Review of a minibinder against a Burkholderiaceae DNA repair ATPase

The target is an ATPase involved in DNA repair, from Burkholderiaceae, or possibly one domain of it.

Target sequence: MKRGHDNAGGAEPRQRRPAQLAERELQYLELILSNFDERDAENSRLPTSYWDMRVAQLDAEYELIPAQCQRVALLQRKLALLEAALEQAASFAMVSDTLHEDDIKHAAA

Starting binder sequence: SSEEIAAKFAERQLKIEGLSKEELKKEYDEFVKEAEGLKGKYRKLFEELKADVEKAKASGNDEEELAALNEFQNYVNAVEYLEEKKKEEQQ

All structures and binding effects described here are inferred by computation, not measured.

1. The first design changes binder Glu64 to Lys, Glu71 to Asp, Tyr75 to Gln and Ala78 to Leu, and computed binding goes down. All lie on helix 4. In the starting binder, Tyr75 hydrogen-bonds to the backbone of target Arg24 and Tyr28 and rests against Tyr28 and Leu31. Ala78 meets target Tyr28 and Ile32, Glu71 touches target Arg24, and Glu64 has no steady partner. The variant cannot be placed reliably on the target, so its contacts are unknown. The starting binder is the current lead.

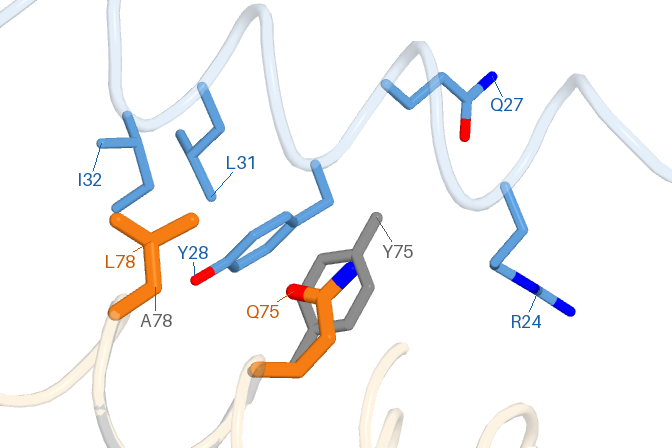
Tyr75 to Gln and Ala78 to Leu, overlaid on the lead's pose near target Arg24, Tyr28, Leu31 and Ile32, with old side chains gray, new ones orange and target residues blue. Here and below, any dashes link polar atoms that lie close in one sampled model; the description keeps to bonds found in a majority of the models.

2. With Ala78 to Trp alone, predicted binding is reduced. The alanine's methyl group lies directly against target Tyr28 and Ile32. No dependable complex emerges with tryptophan, plausibly because its large ring keeps helix 4 from settling against those residues.

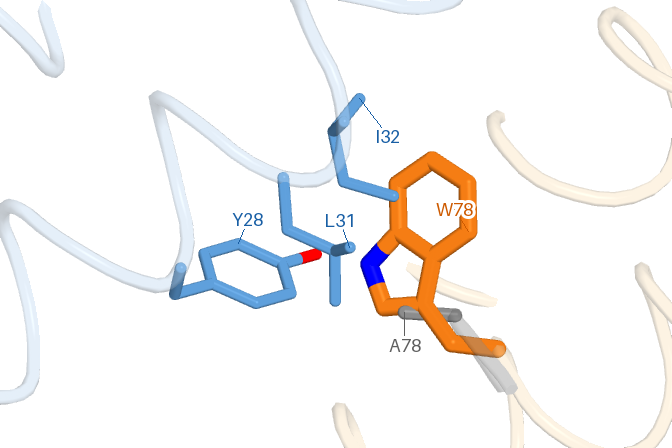
Ala78 to Trp, superimposed on the lead's pose beside target Tyr28, Leu31 and Ile32.

3. Tyr75 to Pro is expected to hurt. It removes both the ring that covers target Tyr28 and Leu31 and the hydroxyl available to the target backbone. Proline also tends to disrupt helices, and with the binding geometry uncertain, lost contacts cannot be separated from damage to helix 4.

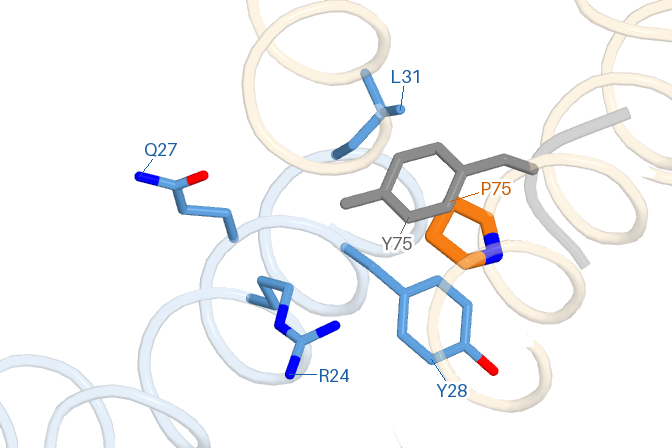
Tyr75 to Pro, with target Arg24, Gln27, Tyr28 and Leu31.

4. Combining Ala6 to Lys, Ala10 to Glu, Asn74 to Tyr and Lys85 to Ser sends computed binding down. On the lead's helix 1, Ala6 grazes target Asp40 and Asn43, and Ala10 nestles against the target loop from Ser44 to Leu46. On helix 4, Asn74 touches target Tyr28, while Lys85 bonds to the backbone of target Asn35 and forms a salt bridge with Asp40. Crowding or the loss of that bridge could be responsible, but the variant's position is unresolved.

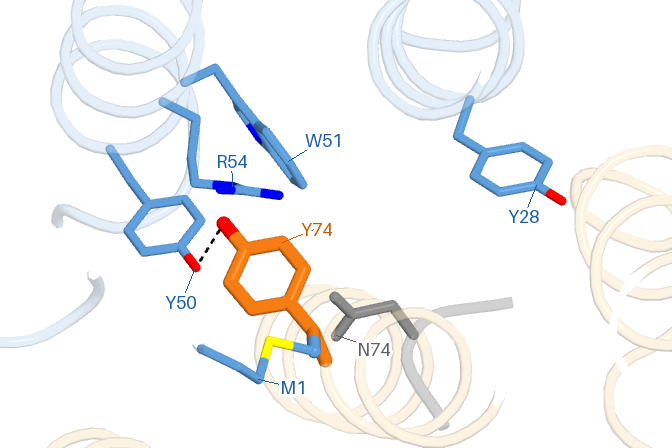
Asn74 to Tyr, with target Tyr28, Tyr50, Trp51 and Arg54.

5. Predicted binding is reduced by Glu17 to Ala, Tyr75 to Lys, Tyr81 to Phe and Leu82 to Lys together. In the lead, Glu17 hydrogen-bonds to target Tyr50, Tyr81 does the same to target Asp40, and Leu82 leans on target Leu31 and Asn35. The variant has no trustworthy placement. It removes hydrogen-bonding groups and puts charges at positions facing the nonpolar target Leu31, either of which may be costly.

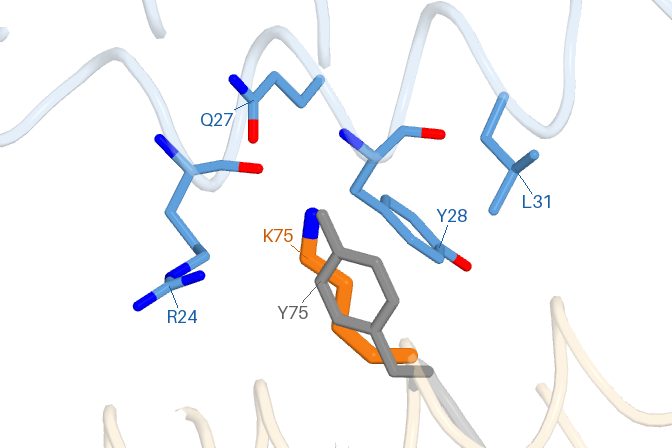
Tyr75 to Lys, laid onto the lead's pose with target Arg24, Gln27, Tyr28 and Leu31.

6. This design carries Glu3 to Asn, Glu48 to Trp, Leu49 to Glu and Asn74 to Val, and the set is expected to hurt. On the lead's helix 3, Glu48 forms a salt bridge with target Arg24 and Leu49 lies against the same arginine. Glu3 only brushes target Asn43, and Asn74 adjoins target Tyr28. Tryptophan cannot preserve the charge pairing, a possible cause that the uncertain model cannot confirm.

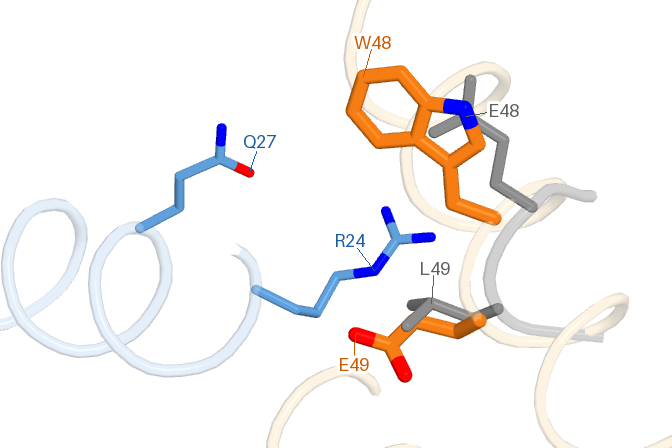
Glu48 to Trp and Leu49 to Glu, overlaid on the lead's pose near target Arg24 and Gln27.

7. After Ala7 to Leu on helix 1, computed binding goes down. The alanine makes only glancing contact with target Asn43, so there is little direct interaction to lose. Leucine may crowd this edge of the interface, although no reliable bound structure is available to show it.

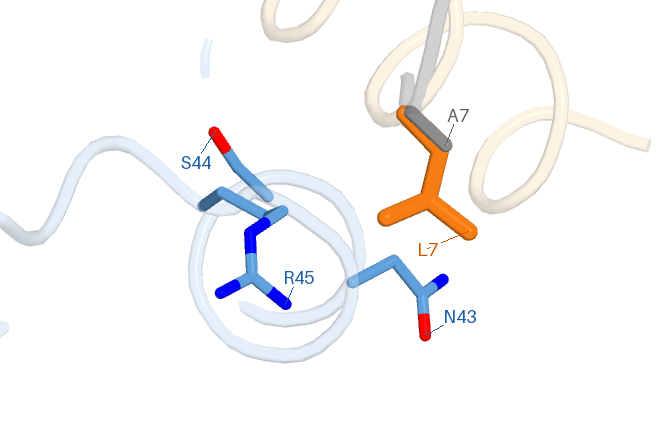
Ala7 to Leu, superimposed on the lead's pose by target Asn43, Ser44 and Arg45.

8. Changing Glu17 to Tyr reduces predicted binding. This helix 1 glutamate hydrogen-bonds to target Tyr50, with target Arg54 nearby. Where the tyrosine would sit is unclear, but a bulky neutral ring is probably a poorer match for these neighbours than a carboxylate.

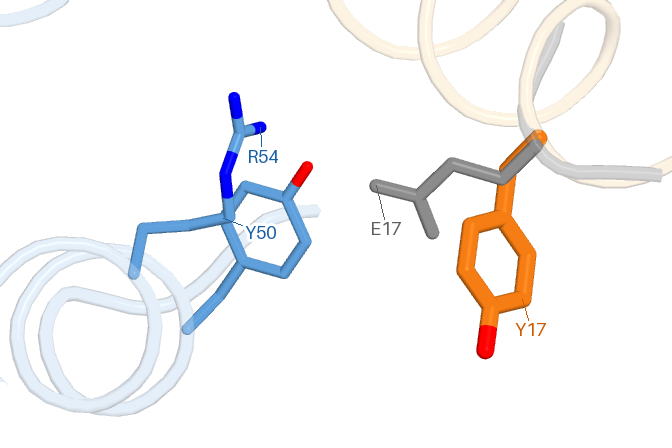
Glu17 to Tyr, laid onto the lead's pose with target Tyr50 and Arg54.

9. Tyr75 to Gln, now on its own, is expected to hurt. Glutamine suits a helix and can form hydrogen bonds, yet the variant finds no well-defined position on the target. This suggests that tyrosine's reach and its broad face against target Tyr28 and Leu31 matter, and that a polar tip is not enough.

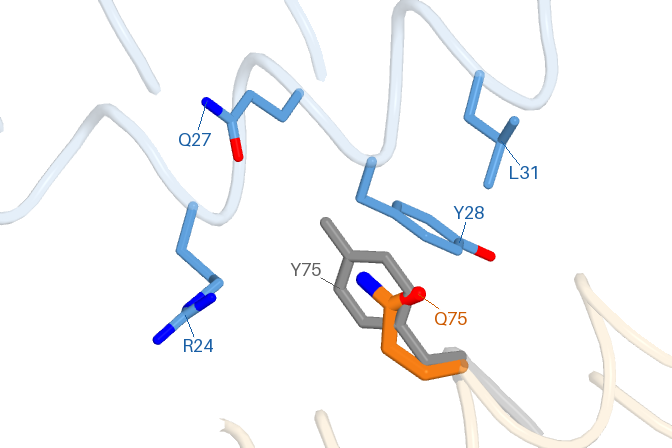
Tyr75 to Gln, overlaid on the lead's pose among target Arg24, Gln27, Tyr28 and Leu31.

10. Ser2 to Gln, Glu30 to Lys, Asn70 to Lys and Ala78 to Phe come together, and computed binding goes down. In the lead, Ser2 scarcely reaches target Arg39, and Glu30 and Asn70 have no lasting target contact. Bulk at position 78 is the natural suspect, as in design 2, but the complex is poorly defined and the other replacements may contribute.

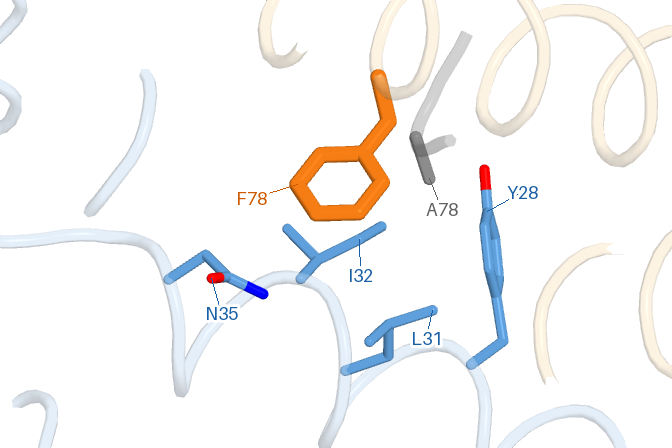
Ala78 to Phe, with target Tyr28, Leu31, Ile32 and Asn35.

11. For Leu19 to Ile, predicted binding is reduced. Leu19 lies in a binder loop with no steady hold on the target, and the variant's placement is uncertain. The contacts do not explain this result.

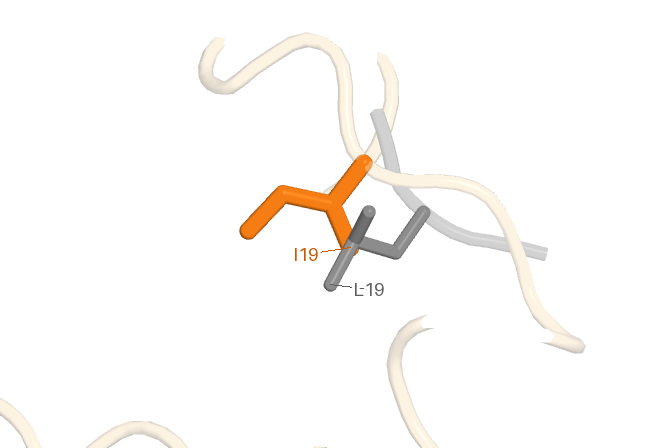
Leu19 to Ile, laid onto the lead's pose, with no target residue near enough to draw.

12. Glu3 to Gln, Glu17 to Leu, Leu45 to Tyr and Tyr75 to Met are jointly expected to hurt. Glu3 is marginal to the lead's interface, and Leu45 on helix 3 makes no regular target contact. Leucine at 17 cannot hydrogen-bond to target Tyr50, and methionine at 75 is hydrophobic but lacks both ring and hydroxyl. These two seem the likelier causes, though the new contacts cannot be established.

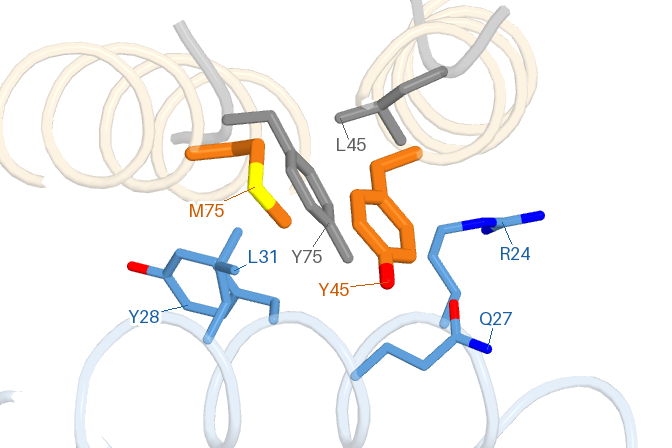
Tyr75 to Met and Leu45 to Tyr, with target Arg24, Gln27, Tyr28 and Leu31.

13. With Glu48 to Asp, Glu71 to Asp, Tyr75 to Gln and Ala78 to Leu, computed binding goes down. Both acids keep their charge but have less reach toward target Arg24, and leucine adds bulk opposite target Tyr28 and Ile32. No dependable arrangement results. Glutamine at 75 is unfavorable by itself in design 9, so little can be concluded about the other replacements.

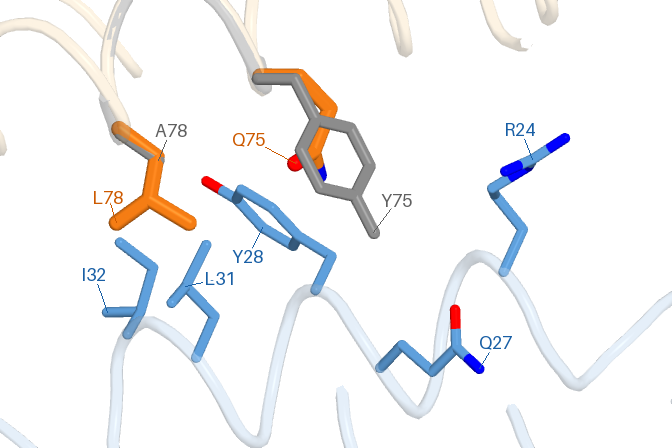
Tyr75 to Gln and Ala78 to Leu, superimposed on the lead's pose near target Arg24, Tyr28, Leu31 and Ile32.

14. The single replacement Tyr81 to Asn leaves predicted binding reduced. The tyrosine extends from helix 4 to hydrogen-bond with target Asp40. Asparagine may be too short to span that gap or fill the ring's space, although its actual position is unresolved. The starting binder is still the current lead.

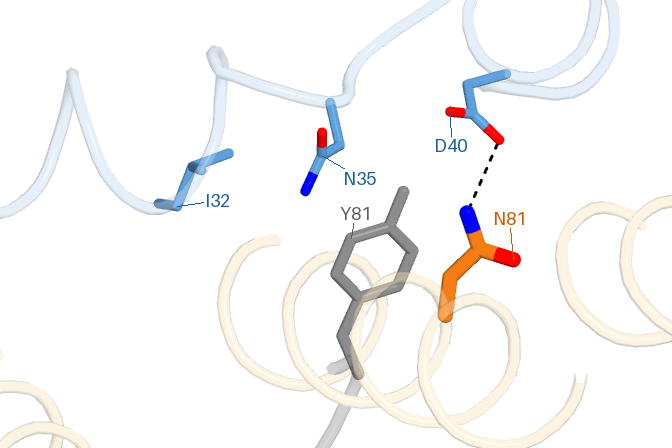
Tyr81 to Asn, with target Ile32, Asn35 and Asp40.

15. Phe9 to His on helix 1 is expected to hurt. The phenylalanine rests on target Ile32 and Trp51, a hydrophobic patch. The variant yields no convincing complex, perhaps because histidine's smaller, more polar ring covers that patch less well and costs more to remove from water.

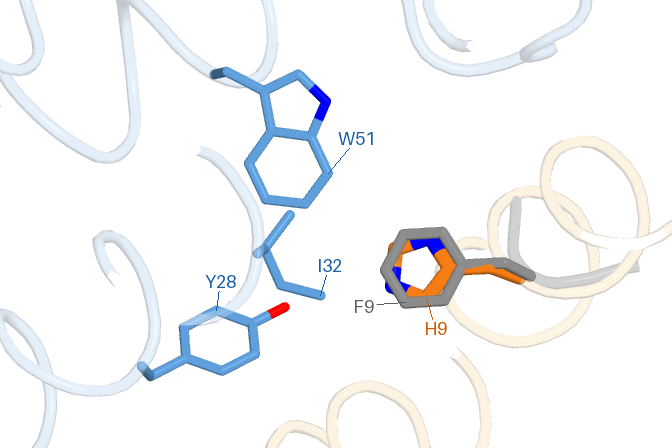
Phe9 to His, with target Tyr28, Ile32 and Trp51.

16. This design combines Glu3 to Asp, Glu71 to Arg, Asn74 to Ser and Tyr81 to Phe, and computed binding goes up sharply. Asp3 lies against target Asn43 and hydrogen-bonds to it, where glutamate only skims it. Phe81 gives up the hydrogen bond to target Asp40 but still touches that residue and gains contact with target Phe36. Arg71 and Ser74 keep their predecessors' target partners, Arg24 and Tyr28 respectively, while binder Ala6 settles onto target Asp40. The new hydrogen bond and aromatic contact may both help, but no replacement can be credited alone, and Phe81 also appears in the unfavorable design 5. This becomes the current lead, with all four replacements carried forward.

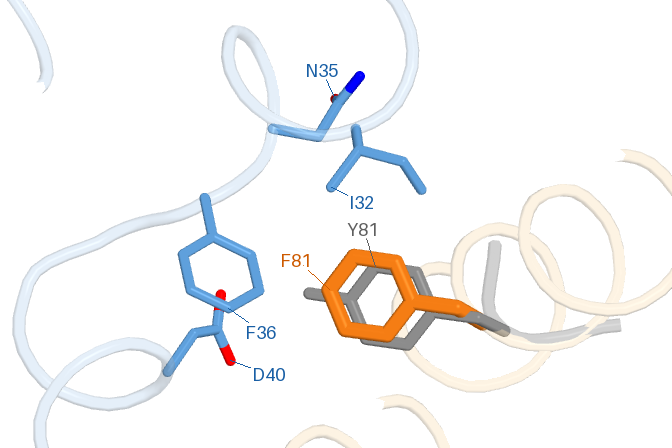
Tyr81 to Phe, with target Ile32, Asn35, Phe36 and Asp40.

17. When Ala67 to Arg is added, predicted binding is improved. The alanine on helix 4 has no steady target partner, whereas arginine reaches target Glu61 to form a salt bridge. It also lies against target Arg17, bringing like charges close, and binder Ala6 gains contact with target Ser44. The bridge and added packing appear to outweigh any repulsion. Arg67 is kept, making this the current lead.

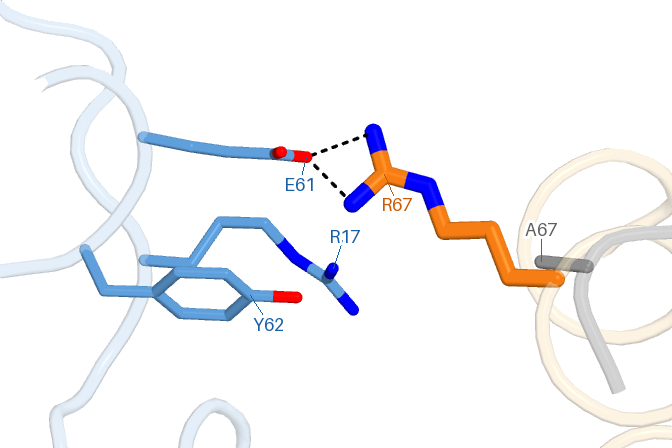
Ala67 to Arg, with target Arg17, Glu61 and Tyr62.

18. Ala10 to Gln, Glu17 to Lys, Glu64 to Val and Lys85 to Arg are together expected to hurt greatly. In the current lead, Glu17 pairs with target Arg54 as well as bonding to Tyr50, Glu64 pairs with target Arg17, and Lys85 bridges target Asp37 and Asp40. Lysine at 17 would face a like charge, valine cannot form a salt bridge, and glutamine may crowd the target loop around Arg45. Arginine at 85 keeps the charge but alters the shape. The variant cannot be positioned with confidence, so each replacement's share is unknown, and none is kept.

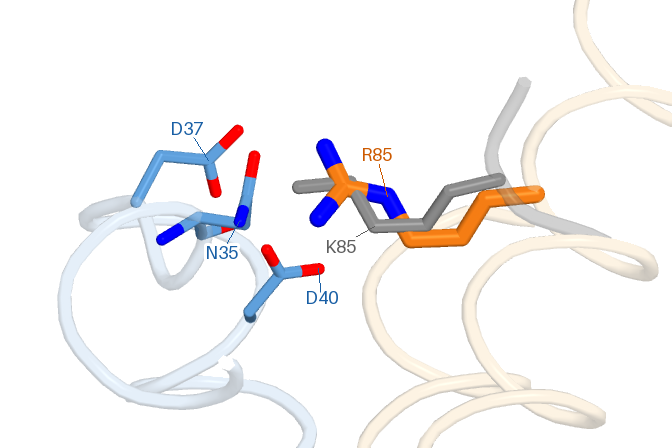
Lys85 to Arg, overlaid on the lead's pose by target Asn35, Asp37 and Asp40.

19. Asp3 to Glu, Arg67 to Ala, Arg71 to Glu and Ser74 to Asn restore four starting residues, and computed binding goes down steeply. Glu3 still touches target Asn43 but lacks the aspartate's hydrogen bond to it and its salt bridge with target Arg39. Ala67 loses target Glu61 and Arg17, while Asn74 stays against target Tyr28. Elsewhere, binder Ala6 leaves target Ser44, and binder Glu17 loses its bridge to target Arg54. Glu71 gains a salt bridge with target Arg24 and binder Gln13 a hydrogen bond to target Tyr50, apparently too little to compensate. Since Phe81 remains, it cannot by itself sustain the lead's predicted binding. The current lead stands.

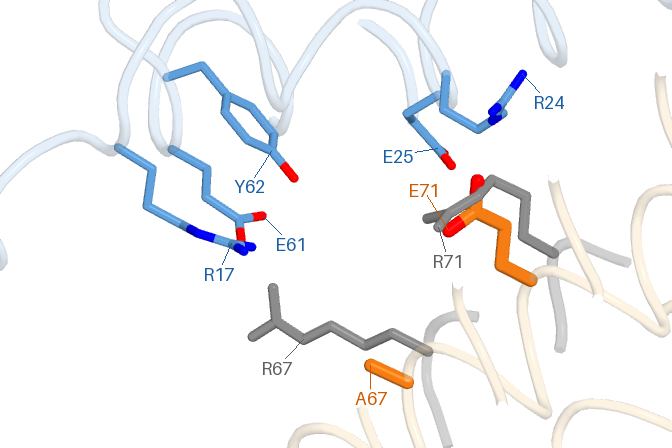
Arg71 to Glu and Arg67 to Ala, with target Arg17, Arg24, Glu25, Glu61 and Tyr62.

The best overall is design 17, which has a confidently modelled interface and much better predicted binding than the starting binder. It carries Glu3 to Asp, Ala67 to Arg, Glu71 to Arg, Asn74 to Ser and Tyr81 to Phe.

Final binder sequence: SSDEIAAKFAERQLKIEGLSKEELKKEYDEFVKEAEGLKGKYRKLFEELKADVEKAKASGNDEEELRALNRFQSYVNAVEFLEEKKKEEQQ

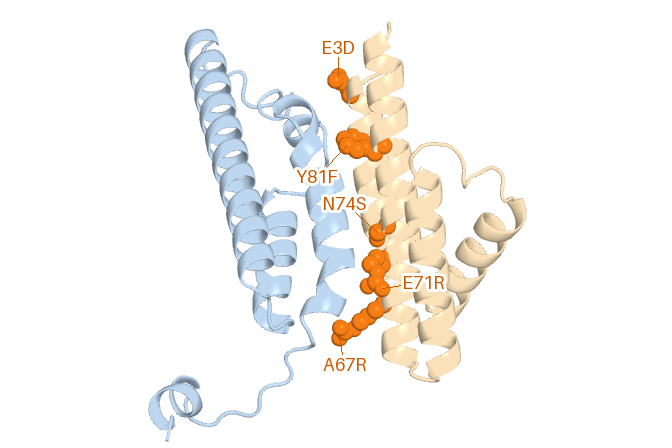
The whole final complex, with the target pale blue, the binder pale orange and side chains that differ from the start as orange spheres.

Against this target, the predictions favor a closely fitted hydrophobic centre built from binder helices 1 and 4. Aromatic side chains carry much of it: Tyr75 on target Tyr28 and Leu31, with hydrogen bonds to the target backbone, Phe9 on target Ile32, Phe36 and Trp51, and Phe81 on target Phe36. Leu14 and Leu82 add nonpolar contact with target Leu46 and Leu31 respectively. Small residues appear to suit the close approaches, notably Ala78 against target Tyr28 and Ile32, and Ala6, Ala7 and Ala10 near the target stretch from Asp40 to Leu46, though only positions 7 and 78 among these are tested singly.

Around that centre, the predictions favor mostly complementary charges. Binder acids meet target arginines: Asp3 with Arg39, Glu17 with Arg54, Glu48 and Asp52 with Arg24, and Glu64 with Arg17. Long basic side chains reach the target's acids, with Lys85 at Asp37 and Asp40, and Arg67 at Glu61. Arg67 is the only individually supported gain, so Asp3, Arg71, Ser74 and Phe81 are best kept as a set. The predictions argue against bulk at binder positions 7 and 78, losing the ring at 75 or 81, a more polar ring at 9, and removing the acid at 17. They also counsel care away from the interface, where even isoleucine at 19 lowers computed binding.